User: The target is a RelE/ParE family toxin of a type II toxin-antitoxin system, from unclassified Euryarchaeota, and the binder is a nanobody.

Target sequence: MAKPKLLGIDYAAEAAPVLEEWRRSAREGDGKEKRLAKAKLKSLATFETRAWTNPLTAGDPVAKDRWPGILVRDYGDDIPNLFRFELAERWRGYYSLVGEPGGARVWILYLWDHRMYSKQSGYSKK

Starting design: DVQLVESGGGLVQPGGSLRLSCAASESIFNSLGMAWYRQGPGEQRELVAVIFRNGRISYADSVKGRFTISRDNAKNMVYLLMSNLRPEDTAVYYCNRNSNGPWGQGTQVTVSS

Co-folded model of the target and the binder:
Amino acid sequence: MAKPKLLGIDYAAEAAPVLEEWRRSAREGDGKEKRLAKAKLKSLATFETRAWTNPLTAGDPVAKDRWPGILVRDYGDDIPNLFRFELAERWRGYYSLVGEPGGARVWILYLWDHRMYSKQSGYSKK
Amino acid sequence: DVQLVESGGGLVQPGGSLRLSCAASESIFNSLGMAWYRQGPGEQRELVAVIFRNGRISYADSVKGRFTISRDNAKNMVYLLMSNLRPEDTAVYYCNRNSNGPWGQGTQVTVSS
């Protein structure tokens, strides 16, 4: 697939509150909480730069038989693909590159900490 | 070019009801889902309800049982029926696709005796 014109990067309803919590912690958290939130936000900004450069290579493709069950339930056939990326503090993100009139959009569907990622993916991170 | 228009807010007494409406462009309405958010005085914007493209619905715990999200695909409209309103529901309410922006003007809901 040729590199699409990227129209934007959006955060779905399950991911958006996580991002907002990181922003709040970075502004209002105590020392450690603030530092960890800033690290996660910086790693996310680095990912977004990679996605703007080439959304097809910014993350690792996930074979459909490996898609988390909750993702299949919420989105099913409404997304054509799934990619995973790593963030600071052992966080993981999932996004889909979805076609729209004029190009495509990166939809960040989930942002999961280590525990949630292990639970939802059935994969041990140890 | 108008992307999102929220309406239906107002001043209401505790225990009252309001129905919010959101008119969205076809491109916004036909994304991966539509959602309502709210931002109270001095607070962060928070997710209130989402209706996914496949029809599944999710609510914030603070509004479960009191608020109902729905949509009219023929009119590209999404609604939020709010019942048994409380002072803590006071906020500017925003609709959007299932994302973190861009935002419309919002519609003010004020719950005060």
């Amino acid at each position: 697939m040729a590199k699409p014109k990227l129209l934007g990067i959006d955060y779905a309803a399950e991911a958006a509150p996580v991002l907002e919590e990181w922003r709040r912690s970075a502004r209002e958290g105590d020392g450690k909480e603030k530092r960890l939130a800033k690290a996660k936000l910086k790693s996310l900004a680095t990912f977004e730069t990679r996605a703007w450069t080439n959304p097809l290579t910014a993350g690792d493709p996930v074979a459909k038989d490996r898609w988390p069950g909750i993702l299949v339930r919420d989105y099913g056939d409404d997304i054509p693909n799934l990619f995973r990326f790593e963030l600071a503090e052992r966080w993981r993100g999932y996004y889909s590159l979805v076609g729209e009139p004029g190009g495509a959009r990166v939809w960040i569907l989930y942002l999961w900490d280590h525990r949630m990622y292990s639970k939802q993916s059935g994969y041990s991170k140890k | 070019d108008v992307q999102l228009v929220e309406s239906g807010g107002g001043l209401v007494q505790p225990g009252g009801s309001l129905r919010l409406s959101c008119a969205a462009s076809e491109s916004i309405f036909n994304s991966l889902g539509m959602a309502w958010y709210r931002q109270g005085p001095g607070e962060q914007r928070e997710l209130v309800a989402v209706i996914f493209r496949n029809g599944r619905i999710s609510y914030a715990d603070s509004v479960k049982g009191r608020f109902t999200i729905s949509r009219d695909n023929a009119k590209n409209m999404v609604y939020l029926l709010m019942s048994n309103l409380r002072p803590e529901d006071t906020a500017v309410y925003y609709c959007n696709r299932n994302s973190n922006g861009p935002w419309g003007q919002g519609t003010q809901v004020t719950v005060s005796s």

How does this design sit on the target?

Model: Its complex with the target is a computed model, and every binding outcome here is a prediction from such models. Numbering runs sequentially along each chain, without an antibody scheme.

In CDR1, S31 and L32 rest on target W107, and L32 also meets target Y75, D78 and I79. CDR2 covers target residues 73 to 78, with F52 against D74 and Y75 and R53 salt-bridged to D78. CDR3 follows target residues 10 to 13, with R97 salt-bridged to D10. Framework residues Q44 and L47 touch target R24 and A13, respectively.

User: What does the mutation S99W do?

Model: S99, in CDR3, lies against target D10 and W107. The variant is disfavored by the calculation relative to the start. It has no reliable placement, perhaps because an indole is too bulky for the space serine occupies.

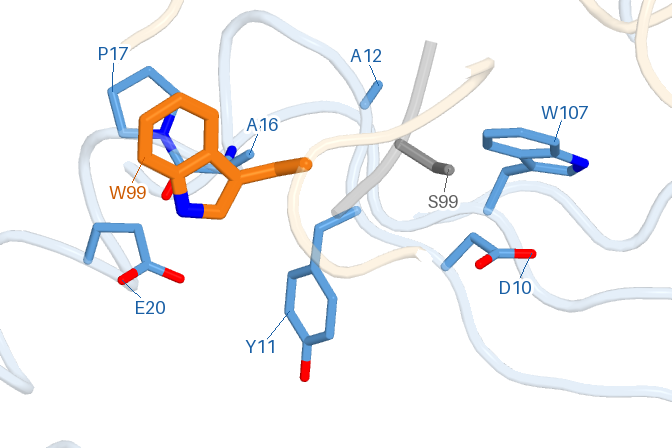
S99W overlaid on the earlier pose near target D10, Y11 and W107, with the old side chain gray, the new one orange and target residues blue. Here and below, any dashes link polar atoms that lie close in one sampled model; the text goes by what most predictions agree on, which may be fewer bonds.

User: What about R56S with S99R?

Model: R56, in CDR2, sits near the like charge of target R73, while S99 touches target D10 and W107. The pair is predicted to impair binding, and its pose is uncertain. Crowding at position 99 would fit both substitutions there, but R56S could also contribute.

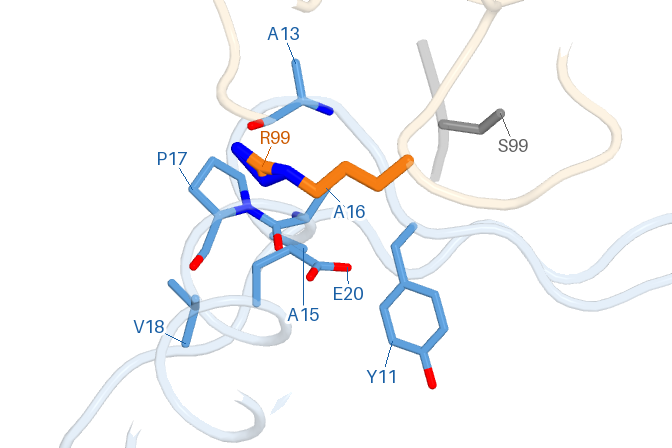
S99R overlaid on the earlier pose near target Y11, A13 and E20.

User: And G33R with N54K?

Model: G33, in CDR1, has no consistent contact, and N54, in CDR2, hydrogen-bonds to the backbone of target R73 and D74. This variant is favored by the calculation and becomes the best design so far.

The pose shifts. R33 grazes target A12, A13, Y75 and W107, and K54 bonds to the backbone of target D77. S31 trades target W107 for a hydrogen bond to target E100, F52 moves from target D74 to D78, R53 bonds to the backbone of target G99, and Q44 leaves target R24. Extra positive charge may suit this acidic region, though neither mutation can be credited alone.

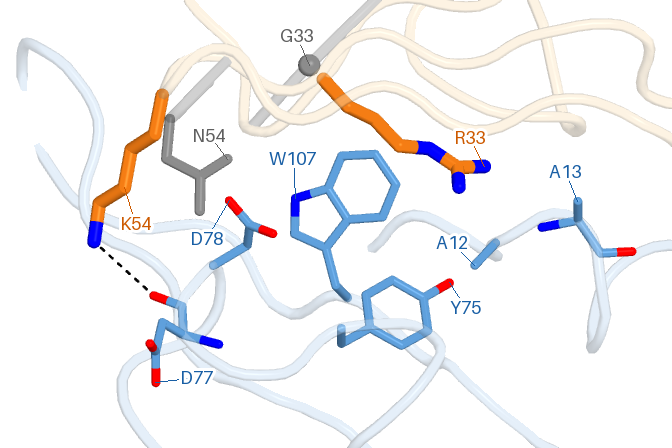
G33R and N54K near target Y75, D77, D78 and W107, with the old binder overlaid on the new pose.

User: With those two carried forward, how does F52Y fare?

Model: F52 now nestles against target Y75 and D78. The mutation is predicted to impair binding severely, leaving no dependable pose. Tyrosine adds only a hydroxyl, which may lack room or a bonding partner there.

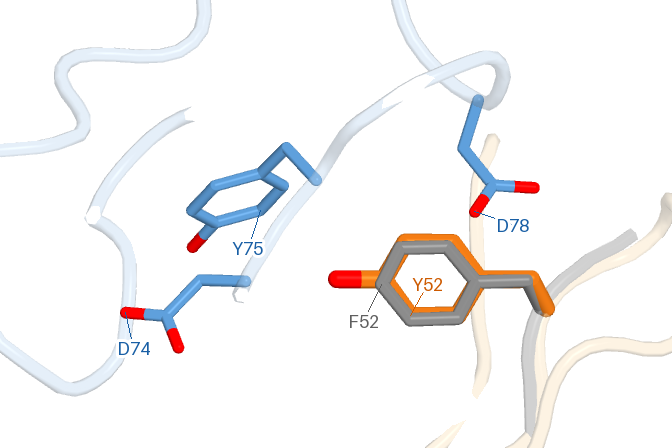
F52Y overlaid on the earlier pose beside target D74, Y75 and D78.

User: What happens with R33M and N100R?

Model: R33 brushes target A12, A13, Y75 and W107, while N100, in CDR3, lightly touches target D10 and Y11. The calculation strongly disfavors the pair and settles on no clear arrangement. Such faint original contacts do not explain so large an effect.

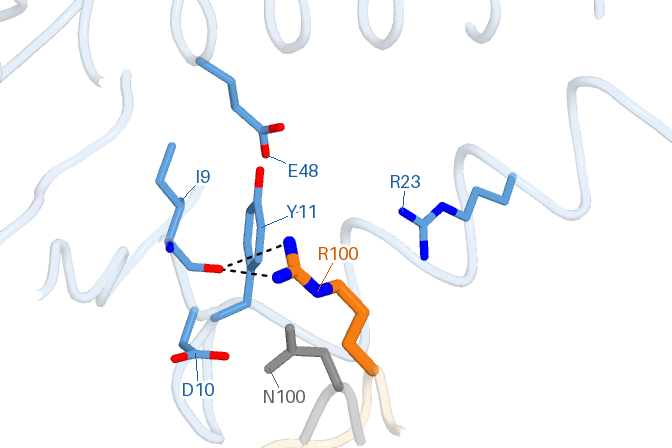
N100R near target I9, D10 and Y11.

User: How about N98Y?

Model: In the shifted pose, N98 of CDR3 hydrogen-bonds to target D10 and lies against it and W107. Tyrosine is predicted to impair binding sharply. The model cannot place this variant reliably, possibly because a rigid ring cannot reproduce the small amide's fit against the aspartate.

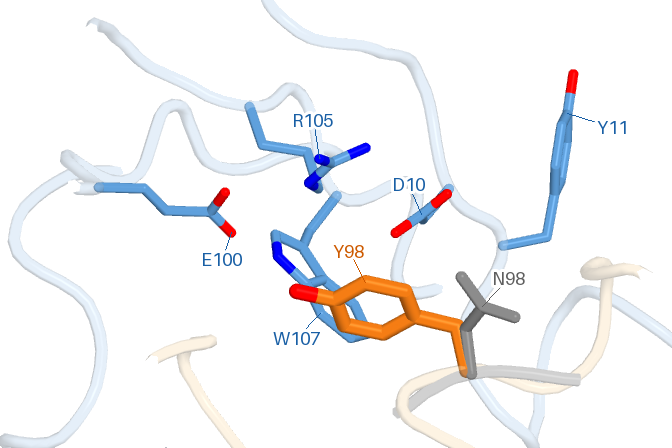
N98Y overlaid on the earlier pose near target D10, R105 and W107.

User: What does S58K do?

Model: S58, in CDR2, makes no lasting contact with the target. The mutation is strongly favored by the calculation, so this variant is now the best design so far.

K58 forms a salt bridge with target D74 and a hydrogen bond to its backbone. Lysine probably spans a gap that serine cannot, bringing a complementary charge. Elsewhere, L32 gains a backbone hydrogen bond with target E100, R56 bonds to the backbone of target Y75, and S99 settles against target A12.

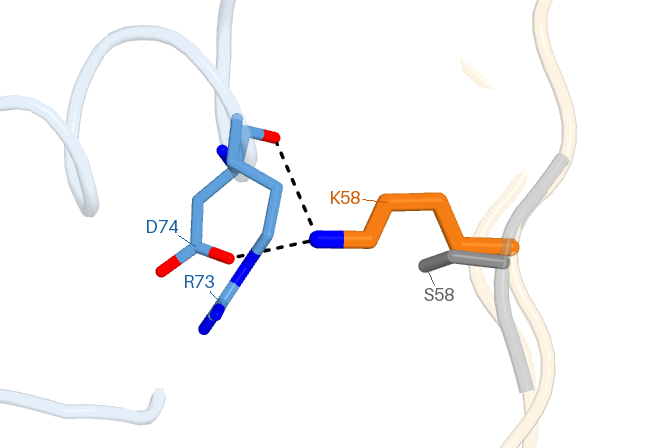
S58K beside target R73 and D74.

User: Building on that design, what about R53V?

Model: R53, in CDR2, hydrogen-bonds to the backbone of target G99. Valine is predicted to impair binding greatly. It finds no stable contact, and the links from L32 to target E100 and from S99 to target A12 also disappear. Arginine's reach and hydrogen bonding may therefore steady the wider interface.

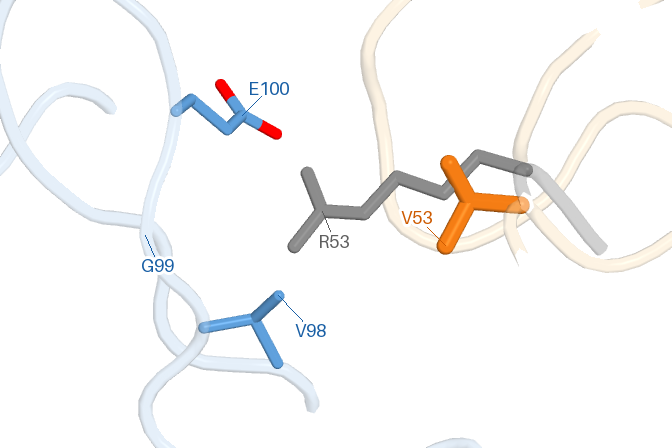
R53V near target V98, G99 and E100.

User: And L32R together with F52Y?

Model: L32 sits among target D78, I79, V98 and W107 and has a backbone bond with target E100. F52 rests on target Y75 and D78. The combination is heavily disfavored by the calculation, with no trustworthy pose. Arginine seems ill-suited to leucine's largely nonpolar niche, but F52Y alone was already strongly disfavored, so the effect of L32R is unresolved.

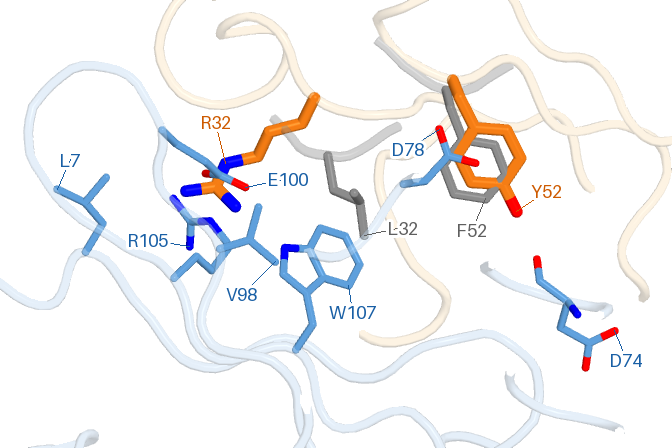
L32R and F52Y overlaid on the earlier pose near target D74, D78, V98 and W107.

User: How do K54V and N100I fare?

Model: K54 bonds to the backbone of target D77, and N100 now lies against target Y11 and bonds to its backbone. Together the mutations are predicted to impair binding badly, and the placement becomes uncertain. Neither new side chain can hydrogen-bond, a plausible cause, though their shares cannot be separated.

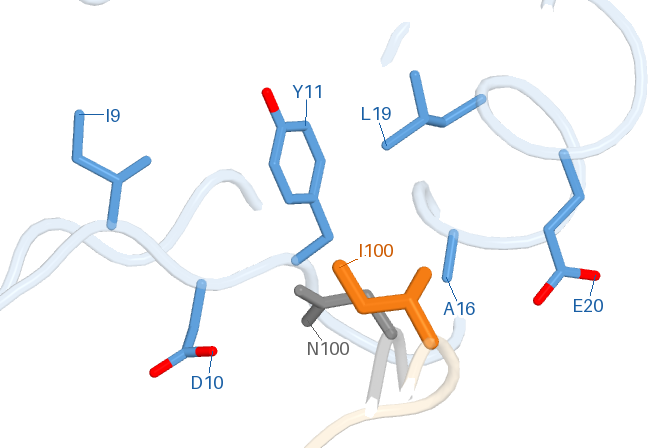
N100I near target I9, D10 and Y11.

User: What about S31R?

Model: S31 hydrogen-bonds to target E100. The calculation disfavors arginine by a wide margin and yields no convincing pose. Although its charge complements glutamate, arginine may be too long for a spot that serine already reaches, and target R105 could repel it.

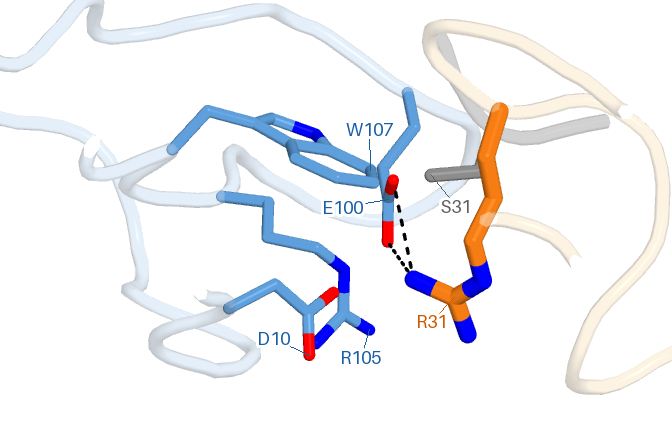
S31R near target D10, E100, R105 and W107.

User: What comes of F52L with N100S?

Model: F52 contacts target Y75 and D78, and N100 holds target Y11 through packing and a hydrogen bond. A large impairment of binding is predicted.

L52 keeps both neighbors, and K54 gains contacts with target D77 and D78, but S100 merely skims target D10. R97 loses its salt bridge to target D10, and both R97 and N98 leave target W107. This suggests that CDR3 loosens, though either mutation could be responsible.

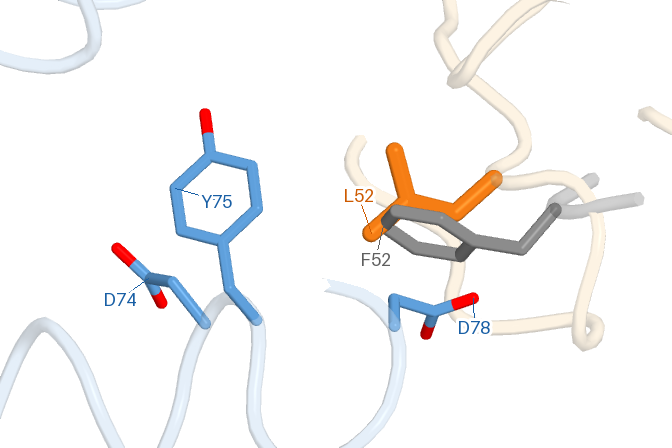
F52L beside target D74, Y75 and D78.

User: And K58R with N98K?

Model: K58 has its salt bridge and hydrogen bond with target D74, while N98 bonds to target D10 and touches W107. The variant is strongly disfavored by the calculation.

R58 still touches target D74, but its salt bridge goes to target E14. K98 salt-bridges to target D10 and stays against W107. R56 gains contacts with target R73 and D78, while S99 loses its packing against target A12 and A13. The new salt bridges apparently cannot make up for the disturbed fit, and neither mutation is isolated.

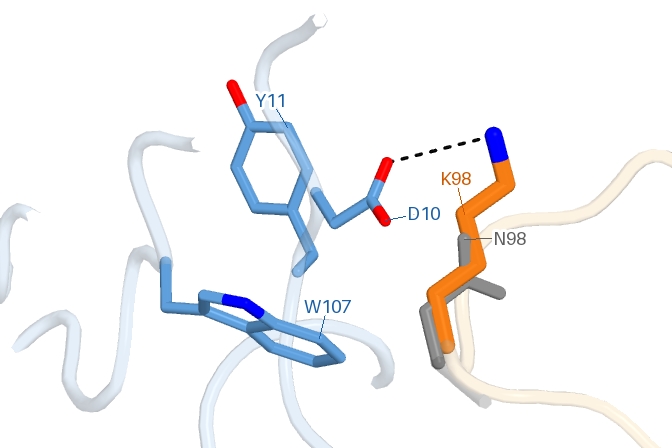
N98K near target D10, Y11 and W107.

User: How about L32N and R56Y?

Model: L32 fills the niche formed by target D78, I79, V98 and W107. R56 lies along target Y75, bonds to the backbone of D74 and Y75, and salt-bridges to D78. The pair is predicted to impair binding considerably, and no pose is well supported. Lost nonpolar packing, lost charge pairing or both could account for it.

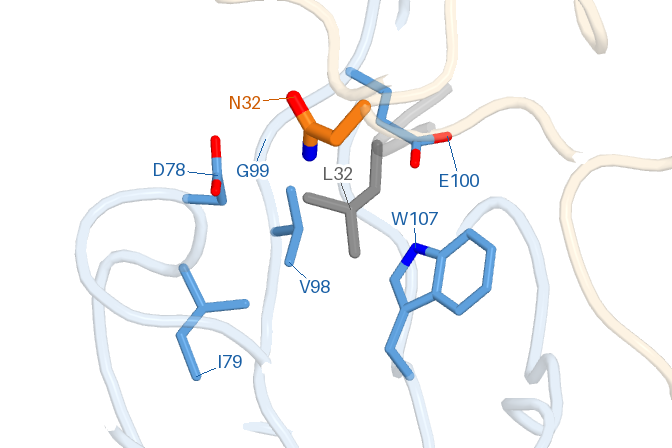
L32N overlaid on the earlier pose among target D78, I79, V98 and W107.

User: What does N30A do?

Model: N30, in CDR1, leans on target P101. Predicted binding is essentially unchanged, so the best design so far keeps N30. Alanine touches the same proline, suggesting that this contact does not need the amide.

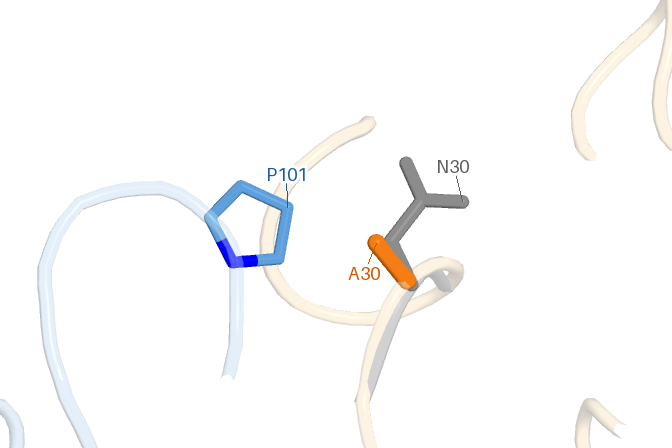
N30A beside target P101.

User: And S31D with L32V?

Model: S31 and L32 both hydrogen-bond with target E100, and L32 also contacts target D78, I79, V98 and W107. This variant is markedly disfavored by the calculation, and its position on the target is unclear. Aspartate may repel target E100, and the shorter valine may underfill leucine's niche, but either could dominate.

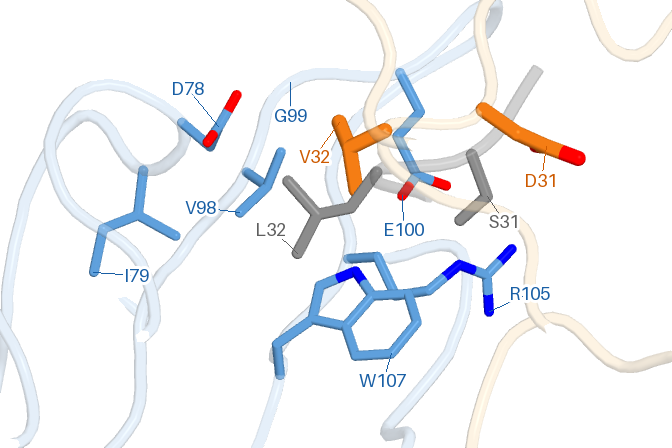
S31D and L32V overlaid on the earlier pose near target I79, V98, E100 and W107.

User: Which design is best overall, and what does this target want from a binder?

Model: The best design carries G33R, N54K and S58K. It is predicted to bind far better than the start, with a confidently modeled interface.

Final design: DVQLVESGGGLVQPGGSLRLSCAASESIFNSLRMAWYRQGPGEQRELVAVIFRKGRIKYADSVKGRFTISRDNAKNMVYLLMSNLRPEDTAVYYCNRNSNGPWGQGTQVTVSS

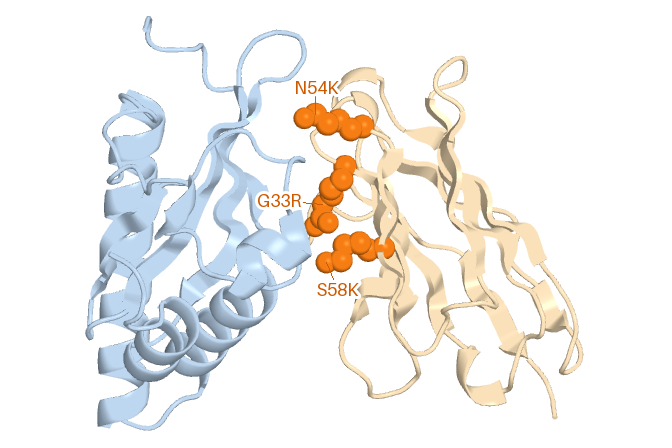
The whole final complex, with the target pale blue, the binder pale orange and the side chains that differ from the start as orange spheres.

The predictions favor long, positive side chains in CDR2, facing the target's acidic stretch: K58 at D74, K54 at the D77 backbone and R56 at D78. Binder R53 reaches the backbone of target G99. Lysine at 58 is the clearest single gain, while R33, resting on target W107, is supported only together with K54.

They also favor keeping nonpolar packing, with F52 against target Y75 and L32 among target I79, V98 and W107, although L32 is never changed alone. Compact polar residues suit the close contacts: binder S31 at target E100, and binder N98, S99 and N100 along target residues 10 to 13, beside the salt bridge from binder R97 to target D10. Binder position 30 tolerates alanine.

The predictions argue against bulky replacements at binder positions 31, 98 and 99, tyrosine at 52 and valine at 53. Positive charge appears useful only where the side chain has room and reaches a partner without disturbing its neighbors.